Substitutions in an antibody Fv against Methanocella ADP-ribose pyrophosphatase

The starting design was an antibody Fv that had no dependable modelled position on its target, ADP-ribose pyrophosphatase from Methanocella. Nothing was measured at the bench; all structures and outcomes here were computed predictions.

Target sequence: MAVRFIVGCGAIVVGKDKKMLMVRQMVGYWAGRWIFPGGKLEMGETLEAAARREVLEETGCRFETVRQIGAYVSYDPDTTFEKQVVLVYYLGNYSGGTLVVGEGVIDSGWFSVDEIEAMAAKGEVPAILLKVMKDALYDQ

Starting design: VH: QVQLVQSGAEVKKPGASVKVSCKAFGYTFTKYIIHWVRQAPGQGLEWVGIISPDSGKTKYAQKFQGRVTMTRDTSISTAYMELSRLRSDDTAVYYCARTYGFDGSGLLLVWGQGTMVTVSS VL: DIQMTQSPSSVSASVGDRVTIACRASQDIYYNLNWYQQRPGKAPQLLIYAAFALHSGVPSRFSGSGSGTDFTLTINSLQPEDFATYYCQQSYKTPLTFGGGTKLEIK

Folding the sequences together gives this model.
């Protein structure tokens, strides 16, 4: 049985009042839940370029990279094609663009750390992303 | 402009096989998963299985395992479902459906018009 | 497998009425619940995805709500074109499963 590997690239983009940019996912395992913007690495892209492209496409926003937060391994329990997802996240500061609900998402917005934690407690934000957020804020 | 066009109605005897085709138009065929769903007369919707047109990989509902085969021909952007050892309770409209996104989510956005398969002695 | 229980199986209503259709999943599916409308002799059409989000072109009189295991489709102020059969469907895990359908008939 072959496992499909997918590299997802995204960013925690910090805006005014230290709020973080999020999107509500349209399709996939996390459909209907709030996630940090990101998507699939395409052939010929660097990881950071993919993160910038996906943030721009989904939210209309640009960011200046602070650092790579880390890489995370996630299994997609959807047995459709049994895939393993590698998630790479960057930390960035909002640098421009007008927030929109862009391609591939059903909502977008800015949320405080406290709001994100409350959403995660209700299952509205996947638990692994709460770990990514804490790594961004408390590890450097 | 995105469209799935299925082959015409079939009448079969018990024990025979049927092969339904589903031709894609208006998009890159290999980028989206194709699902097959059936509906017996006056009944609800039942998932039969999926095929990835890119890899040819399939997954079938357990009740059809061993009787269904899904294939595709990427040169003509066409998916196929073949059901063998037909029984009268296989009488149904068979739909192909394409997912909304690239990743094979179960959100069935584009549906073919359906193919009626009637199994009668 | 995730069982989807839909109720009622049929409902008679008049133009202008408000109708509510319930769908229950046998386990937590978060927001992975879609609603389809099917007119007689036609293929199903996507109506609502992610439990609450209206597909492009769907009138605002349709709404979806719920998460986890309990979901609701509401149609406010029924129109003649709304008399059809409605199906919920979970997209959390394969095999994809549908509710049994709710046939909405004119009174």
């Amino acid at each position: 049985m072959a496992v499909r590997f997918i590299v997802g690239c995204g960013a925690i983009v910090v805006g005014k009042d230290k709020k973080m940019l999020m999107v509500r996912q349209m399709v996939g395992y996390w459909a209907g839940r709030w996630i940090f913007p990101g998507g699939k690495l395409e052939m010929g892209e660097t990881l950071e370029a993919a993160a910038r492209r996906e943030v721009l496409e989904e939210t209309g926003c640009r960011f200046e990279t602070v650092r790579q937060i880390g890489a995370y391994v996630s299994y997609d329990p959807d047995t459709t094609f049994e895939k393993q997802v590698v998630l790479v996240y960057y930390l960035g500061n909002y640098s421009g663009g007008t927030l929109v609900v862009g391609e591939g998402v059903i909502d977008s917005g800015w949320f405080s750390v406290d709001e994100i934690e409350a959403m995660a407690a209700k299952g509205e934000v996947p638990a692994i992303l709460l770990k990514v957020m804490k790594d961004a804020l408390y590890d450097q | 402009q995105v469209q799935l066009v299925q082959s015409g109605a079939e009448v079969k005897k018990p024990g025979a096989s049927v092969k339904v085709s589903c031709k894609a138009f208006g998009y890159t065929f290999t980028k989206y998963i194709i699902h097959w769903v059936r509906q017996a007369p006056g009944q609800g919707l039942e998932w039969v299985g999926i095929i990835s047109p890119d890899s040819g990989k399939t997954k079938y509902a357990q009740k059809f395992q061993g009787r269904v085969t899904m294939t595709r021909d990427t040169s003509i952007s066409t998916a196929y479902m073949e059901l063998s050892r037909l029984r009268s309770d296989d009488t149904a409209v068979y739909y192909c459906a394409r997912t909304y996104g690239f990743d094979g989510s179960g959100l069935l956005l584009v549906w073919g018009q359906g193919t009626m398969v009637t199994v009668s002695s | 497998d995730i069982q989807m229980t839909q109720s009622p199986s049929s409902v008679s209503a008049s133009v202008g009425d408000r109708v509510t259709i319930a769908c229950r999943a046998s386990q937590d599916i978060y927001y992975n619940l879609n609603w389809y409308q099917q007119r007689p002799g036609k293929a199903p059409q996507l109506l609502i995805y992610a439990a609450f989000a209206l597909h492009s072109g769907v009138p605002s009189r349709f709404s979806g709500s719920g998460s986890g295991t309990d979901f609701t489709l509401t149609i406010n102020s029924l129109q003649p074109e709304d008399f059809a059969t409605y199906y919920c469907q979970q997209s959390y895990k394969t095999p994809l499963t549908f509710g049994g359908g709710t046939k909405l008939e004119i009174k």

Binder residues carry H: for the heavy chain or L: for the light chain, and target residues have no prefix. Numbering is sequential along each chain. Each mutant was made from, and compared with, the parent sequence, meaning the best design up to that point.

Mutant 1. With L:N32D, the binder was predicted to grip the target less well. The substitution put a negative charge in place of a neutral amide in CDR-L1. Neither version could be placed reliably on the target, so no contact explained the difference. The starting design remained the parent sequence.

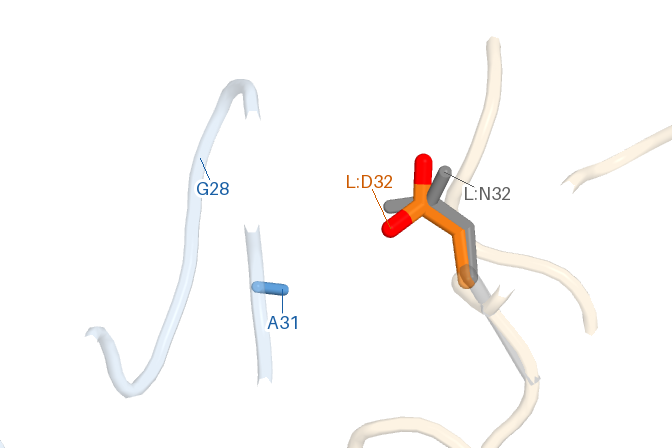
L:N32D near target G28 and A31, with the old binder laid onto the new pose, the old side chain in gray, the new one in orange and target residues in blue. Throughout, dashed lines are the polar contacts of just the one model drawn; the description keeps to bonds found in a majority of the models.

Mutant 2. The computed binding verdict on H:K57Y was a large improvement. The Fv now took up a defined position, with the new CDR-H2 tyrosine resting against target F81. The gain may have come from covering that hydrophobic ring, from removing the lysine's positive charge, or from both. H:K57Y was carried forward.

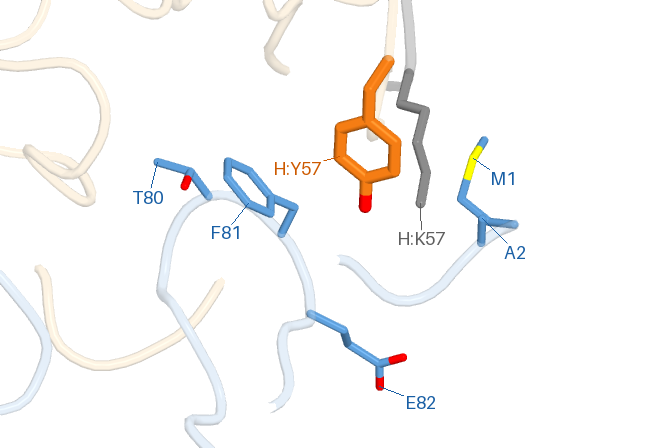
H:K57Y with target M1, A2, T80, F81 and E82.

Mutant 3. The interaction modelled for H:D103T with H:S105T lost much of the parent sequence's strength. In CDR-H3, H:D103 had formed a salt bridge with target K83, while H:S105 had only grazed V27, G28, T79 and T80. With both threonines, the Fv had no settled placement. Loss of the charge pair was a plausible cause, although branched side chains could also have disturbed the loop. Neither was kept.

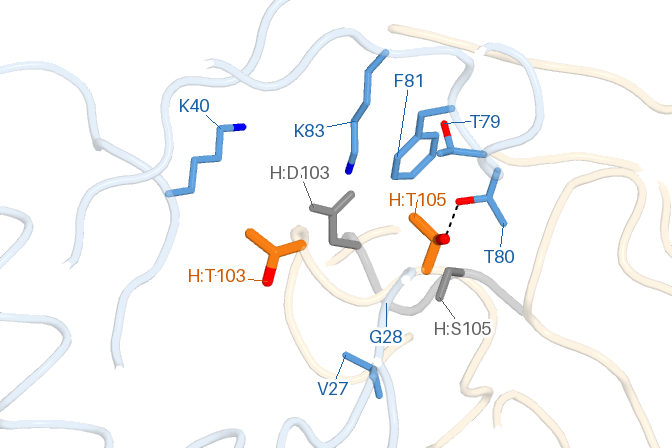
H:D103T and H:S105T among target V27, G28, K40, T79, T80, F81 and K83.

Mutant 4. With H:G104S and L:N32S, the predicted grip was far worse. H:G104 had brushed target V27, and L:N32 had hydrogen-bonded to the backbone of Y29; afterwards the binding position was uncertain. Serine may have been too short to preserve that bond, or may have restricted a CDR-H3 turn that suited glycine. The effects could not be separated, and both substitutions were dropped.

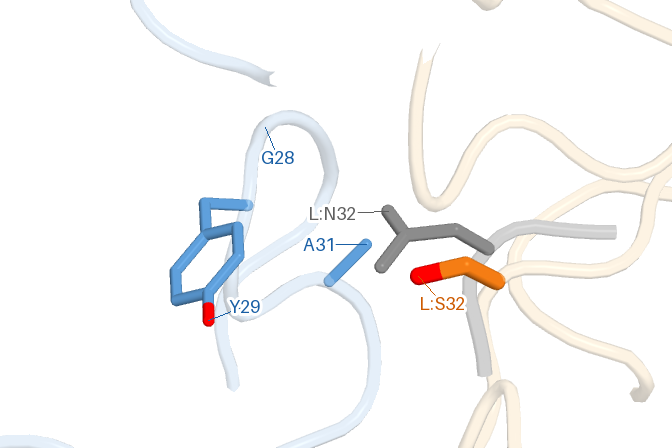
L:N32S beside target G28, Y29 and A31.

Mutant 5. For L:N32T, the verdict was that predicted binding worsened. The hydrogen bond to the backbone of target Y29 gave way to glancing contact with G28, Y29 and A31. Threonine is polar, but its hydroxyl sits closer to the main chain than asparagine's amide and probably lacked the reach. L:N32 was retained.

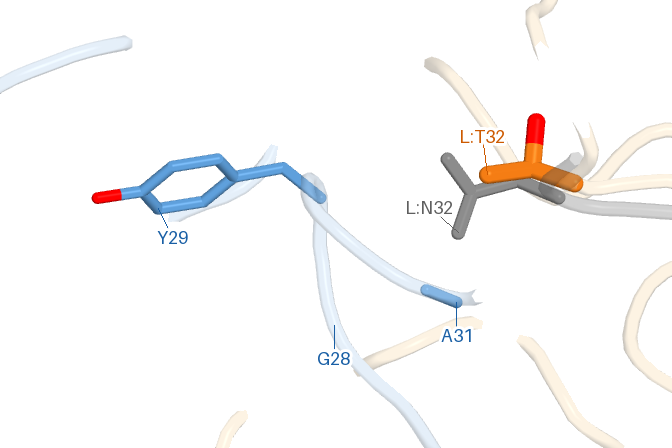
L:N32T beside target G28, Y29 and A31.

Mutant 6. The interaction made by H:S105D with L:Y30G was computed to lose strength against the parent sequence. H:D105 replaced the serine's faint contacts with packing against target F81 and a salt bridge to K83. In CDR-L1, however, L:Y30 had lain against R33, which glycine hardly reached. The lost ring may have outweighed the new charge pair, though the aspartate was never tested alone. Neither substitution was kept.

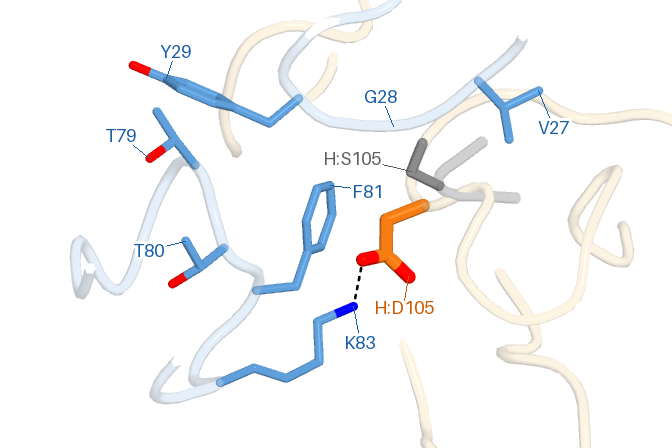
H:S105D among target V27, G28, Y29, T79, T80, F81 and K83.

Mutant 7. With H:S52D and H:G101D, the binder was predicted to grip the target better. Neither original residue had made a consistent contact. Now H:D52 in CDR-H2 formed a salt bridge with target R4, and H:D101 in CDR-H3 leaned on V27. Elsewhere, H:K59 gained a salt bridge to E82 and the H:D103 backbone gained a hydrogen bond to K83, while H:Y57 came away from F81. Pairing an acid with R4 made chemical sense, but neither substitution could be credited alone. Both were carried forward.

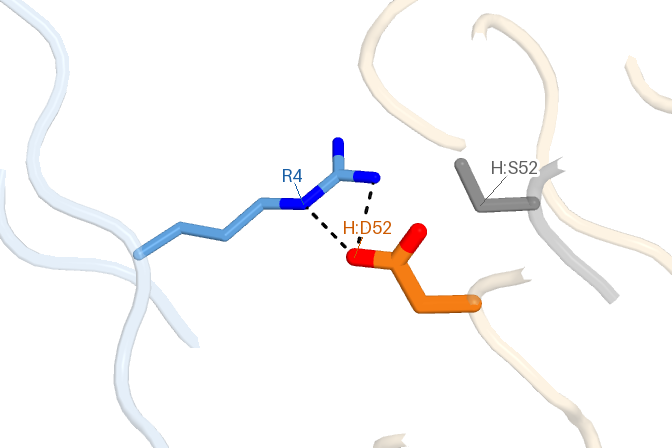
H:S52D with target R4.

Mutant 8. The modelled verdict on L:Y30L was much weaker binding. The tyrosine had rested against target R33, and with leucine the Fv no longer had a reliable position. A flat aromatic ring can lie along an arginine in a way that a branched aliphatic group cannot, which suggested that hydrophobic bulk was not enough here. L:Y30 stayed.

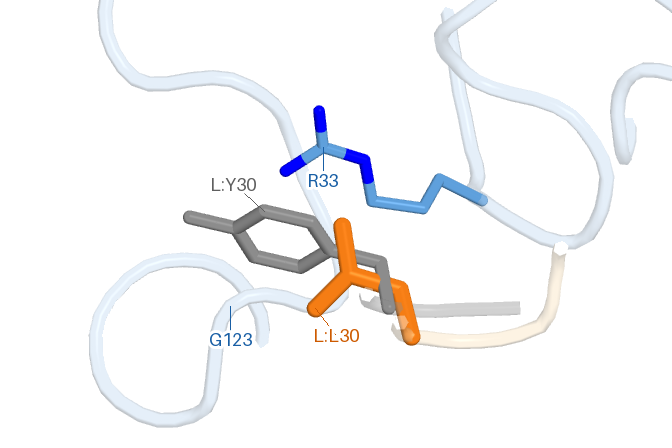
L:Y30L near target R33 and G123.

Mutant 9. The predicted interaction of the L:N32L mutant fell far below that of the parent sequence. Leucine packed against target A31 but gave up the hydrogen bond to the Y29 backbone. CDR-L3 also lost the hydrogen bond from L:Y92 to Y29 and the salt bridge from L:K93 to D76. Since aspartate and threonine had also fared worse, the neutral amide appeared to help seat this part of the light chain. The substitution was dropped.

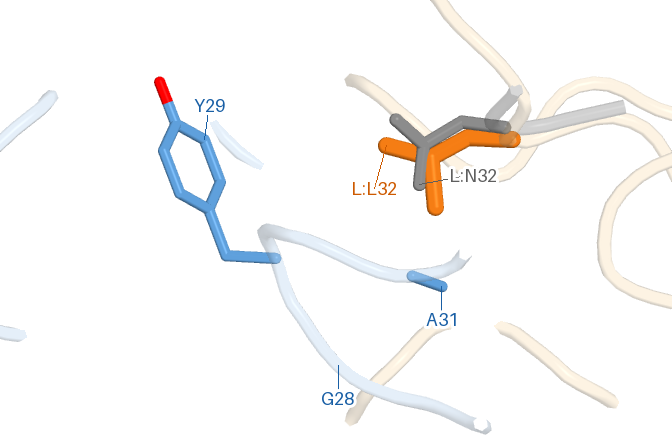
L:N32L beside target G28, Y29 and A31.

Mutant 10. With L:Y31L, the computed grip was far worse. This CDR-L1 tyrosine had fitted against target G32, R33 and E124 and hydrogen-bonded to E124. Leucine offered neither the broad ring nor the hydroxyl, which may explain why the mutant could not be positioned with confidence. The parent sequence was unchanged.

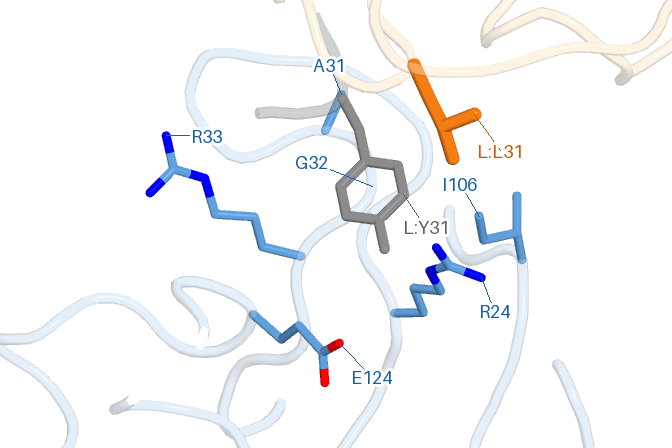
L:Y31L among target R24, A31, G32, R33, I106 and E124.

Mutant 11. The verdict for L:A53Y was that expected binding worsened. Alanine and tyrosine both met target I106 from this CDR-L2 position, but in the mutant the framework residue L:Y49 lost its own contact with I106. H:K59 gained a hydrogen bond to the P77 backbone. The larger side chain seemed to displace a useful neighbour on a patch that was already covered, and L:A53 was retained.

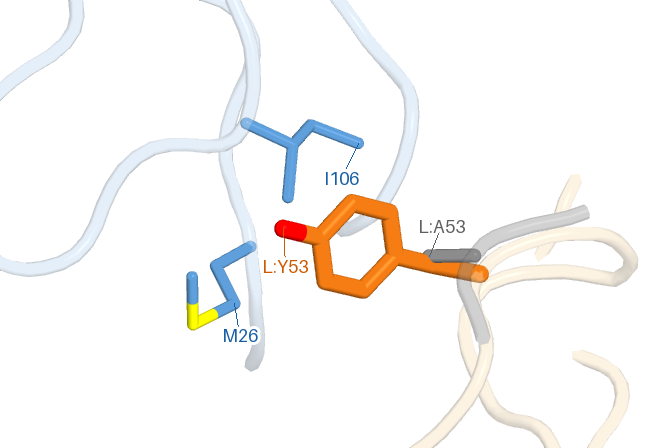
L:A53Y near target M26 and I106.

Mutant 12. The interaction modelled for H:D52N with L:Y30G was much weaker than that of the parent sequence. The substitutions removed the charge that had paired with target R4 and the ring that had lain against R33, and no trustworthy placement remained. Weakening heavy-chain and light-chain contacts together probably caused the decline, but the share of each was unknown. Both were dropped.

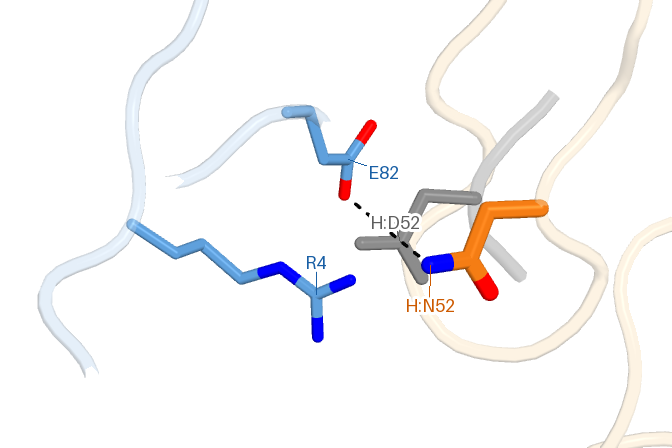
H:D52N near target R4 and E82.

Mutant 13. With H:Y57S and H:F102D, the binder was expected to grip the target better. H:Y57 had packed against target E82 and hydrogen-bonded to it, whereas serine sat against F81. H:F102 had made no lasting contact, and aspartate just reached K40. H:I33 and H:D52 gained packing against F81, and H:I50 against T80, while the salt bridges from H:K59 to E82 and from L:K93 to D76 disappeared. The smaller H:S57 may have let its neighbours close around F81, although H:D102 could also have contributed. A ring was evidently not essential at H:57, so the gain in mutant 2 may have owed much to removing lysine. Both substitutions were carried forward.

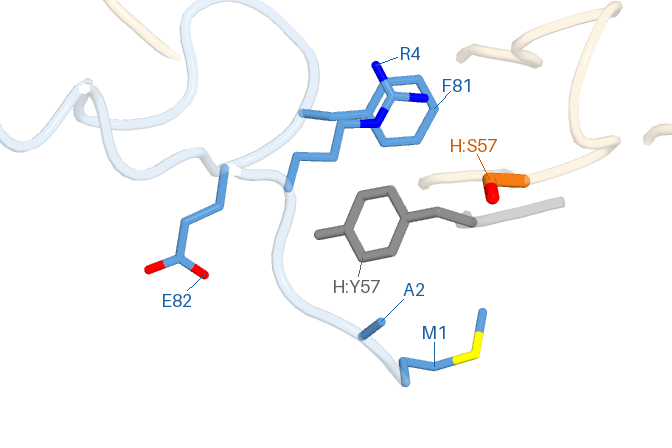
H:Y57S with target M1, A2, R4, F81 and E82.

Mutant 14. For H:S55R with H:G104A, the computed verdict was weaker binding. H:S55 in CDR-H2 had no regular partner, and arginine brought a positive charge close to target R4. At H:104, the glycine's backbone hydrogen bond to T80 was replaced by alanine packing against the same residue. Repulsion, the lost bond or both could have been responsible. Neither substitution was kept.

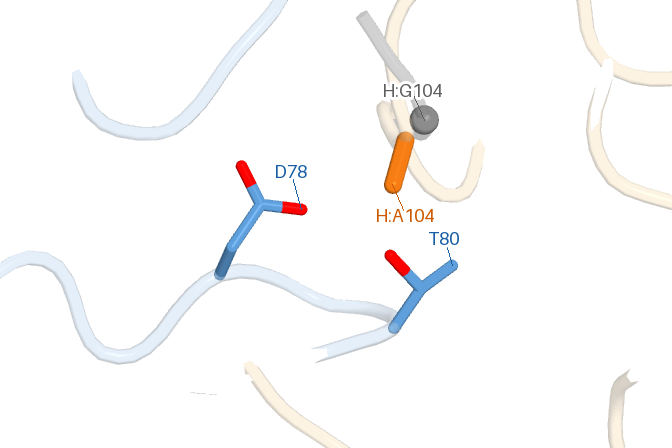
H:G104A near target D78 and T80.

Mutant 15. The interaction made by H:I50W with H:D102S was predicted to lose strength against the parent sequence. H:I50 in CDR-H2 had rested against target T80 and F81. Tryptophan kept the F81 contact and hydrogen-bonded to the T80 backbone, but H:S57 lost its hold on F81. H:S102 also gave up the aspartate's marginal contact with K40. Crowding around F81 and the loss of an acid near K40 were both possible explanations. The pair was dropped.

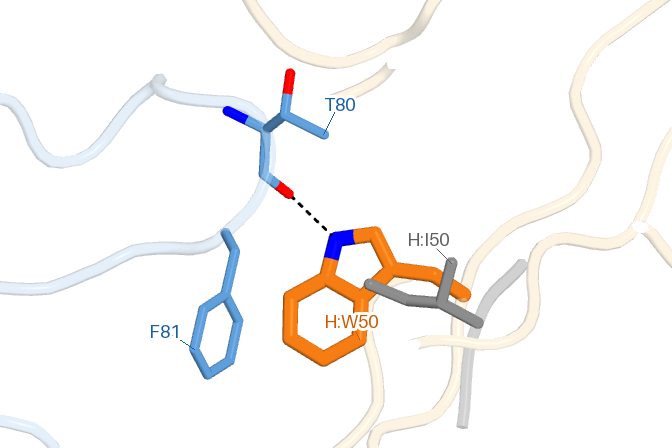
H:I50W beside target T80 and F81.

Mutant 16. With L:S91T, the modelled grip was about the same. Serine and threonine alike only skimmed target T79 from CDR-L3, so the extra methyl group seemed to be tolerated without adding anything useful. The parent sequence kept L:S91.

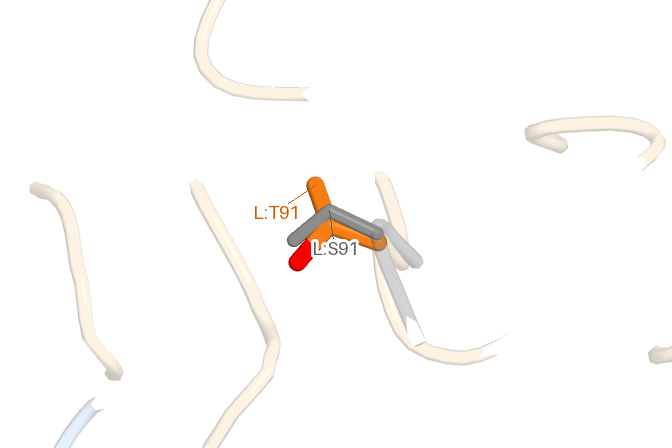
L:S91T, with no target residue close enough to be drawn.

Mutant 13 was the best of the series, with a confidently modelled interface and far better predicted binding than the start. It differed from the starting design by H:S52D, H:K57S, H:G101D and H:F102D.

Final design: VH: QVQLVQSGAEVKKPGASVKVSCKAFGYTFTKYIIHWVRQAPGQGLEWVGIIDPDSGSTKYAQKFQGRVTMTRDTSISTAYMELSRLRSDDTAVYYCARTYDDDGSGLLLVWGQGTMVTVSS VL: DIQMTQSPSSVSASVGDRVTIACRASQDIYYNLNWYQQRPGKAPQLLIYAAFALHSGVPSRFSGSGSGTDFTLTINSLQPEDFATYYCQQSYKTPLTFGGGTKLEIK

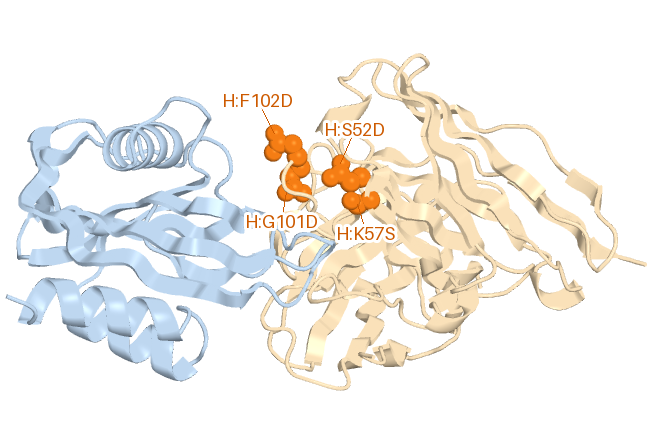
The whole final complex, with the target in pale blue, the binder in pale orange and side chains that differ from the start as orange spheres.

On the heavy chain, the predictions favored small or medium side chains around the target loop bearing T80 and F81, supplied by H:I33, H:I50, H:D52 and H:S57. They also favored complementary charges, with H:D52 facing R4, H:D103 facing K40 and H:K59 facing D78. In CDR-H3, H:Y100 covered M26 and V27, H:D101 met V27, and the H:G104 backbone bonded to T80. Most of the heavy-chain evidence came from paired substitutions or from contacts alone, so individual preferences there were less certain.

On the light chain, single substitutions supported tyrosines at L:30 and L:31 against target R33, asparagine at L:32 for the Y29 backbone, and a small residue at L:53. The aromatics L:Y49 and L:F52 covered I106, L:Y92 engaged Y29, and L:T94 hydrogen-bonded to D78, though these were never varied. The predictions argued against replacing the CDR-L1 rings or amide and against adding bulk beside I106. More tentatively, they disfavored positive charge near R4, a bulky residue at H:50, a side chain at H:104, and removal of the acids at H:52 and H:103.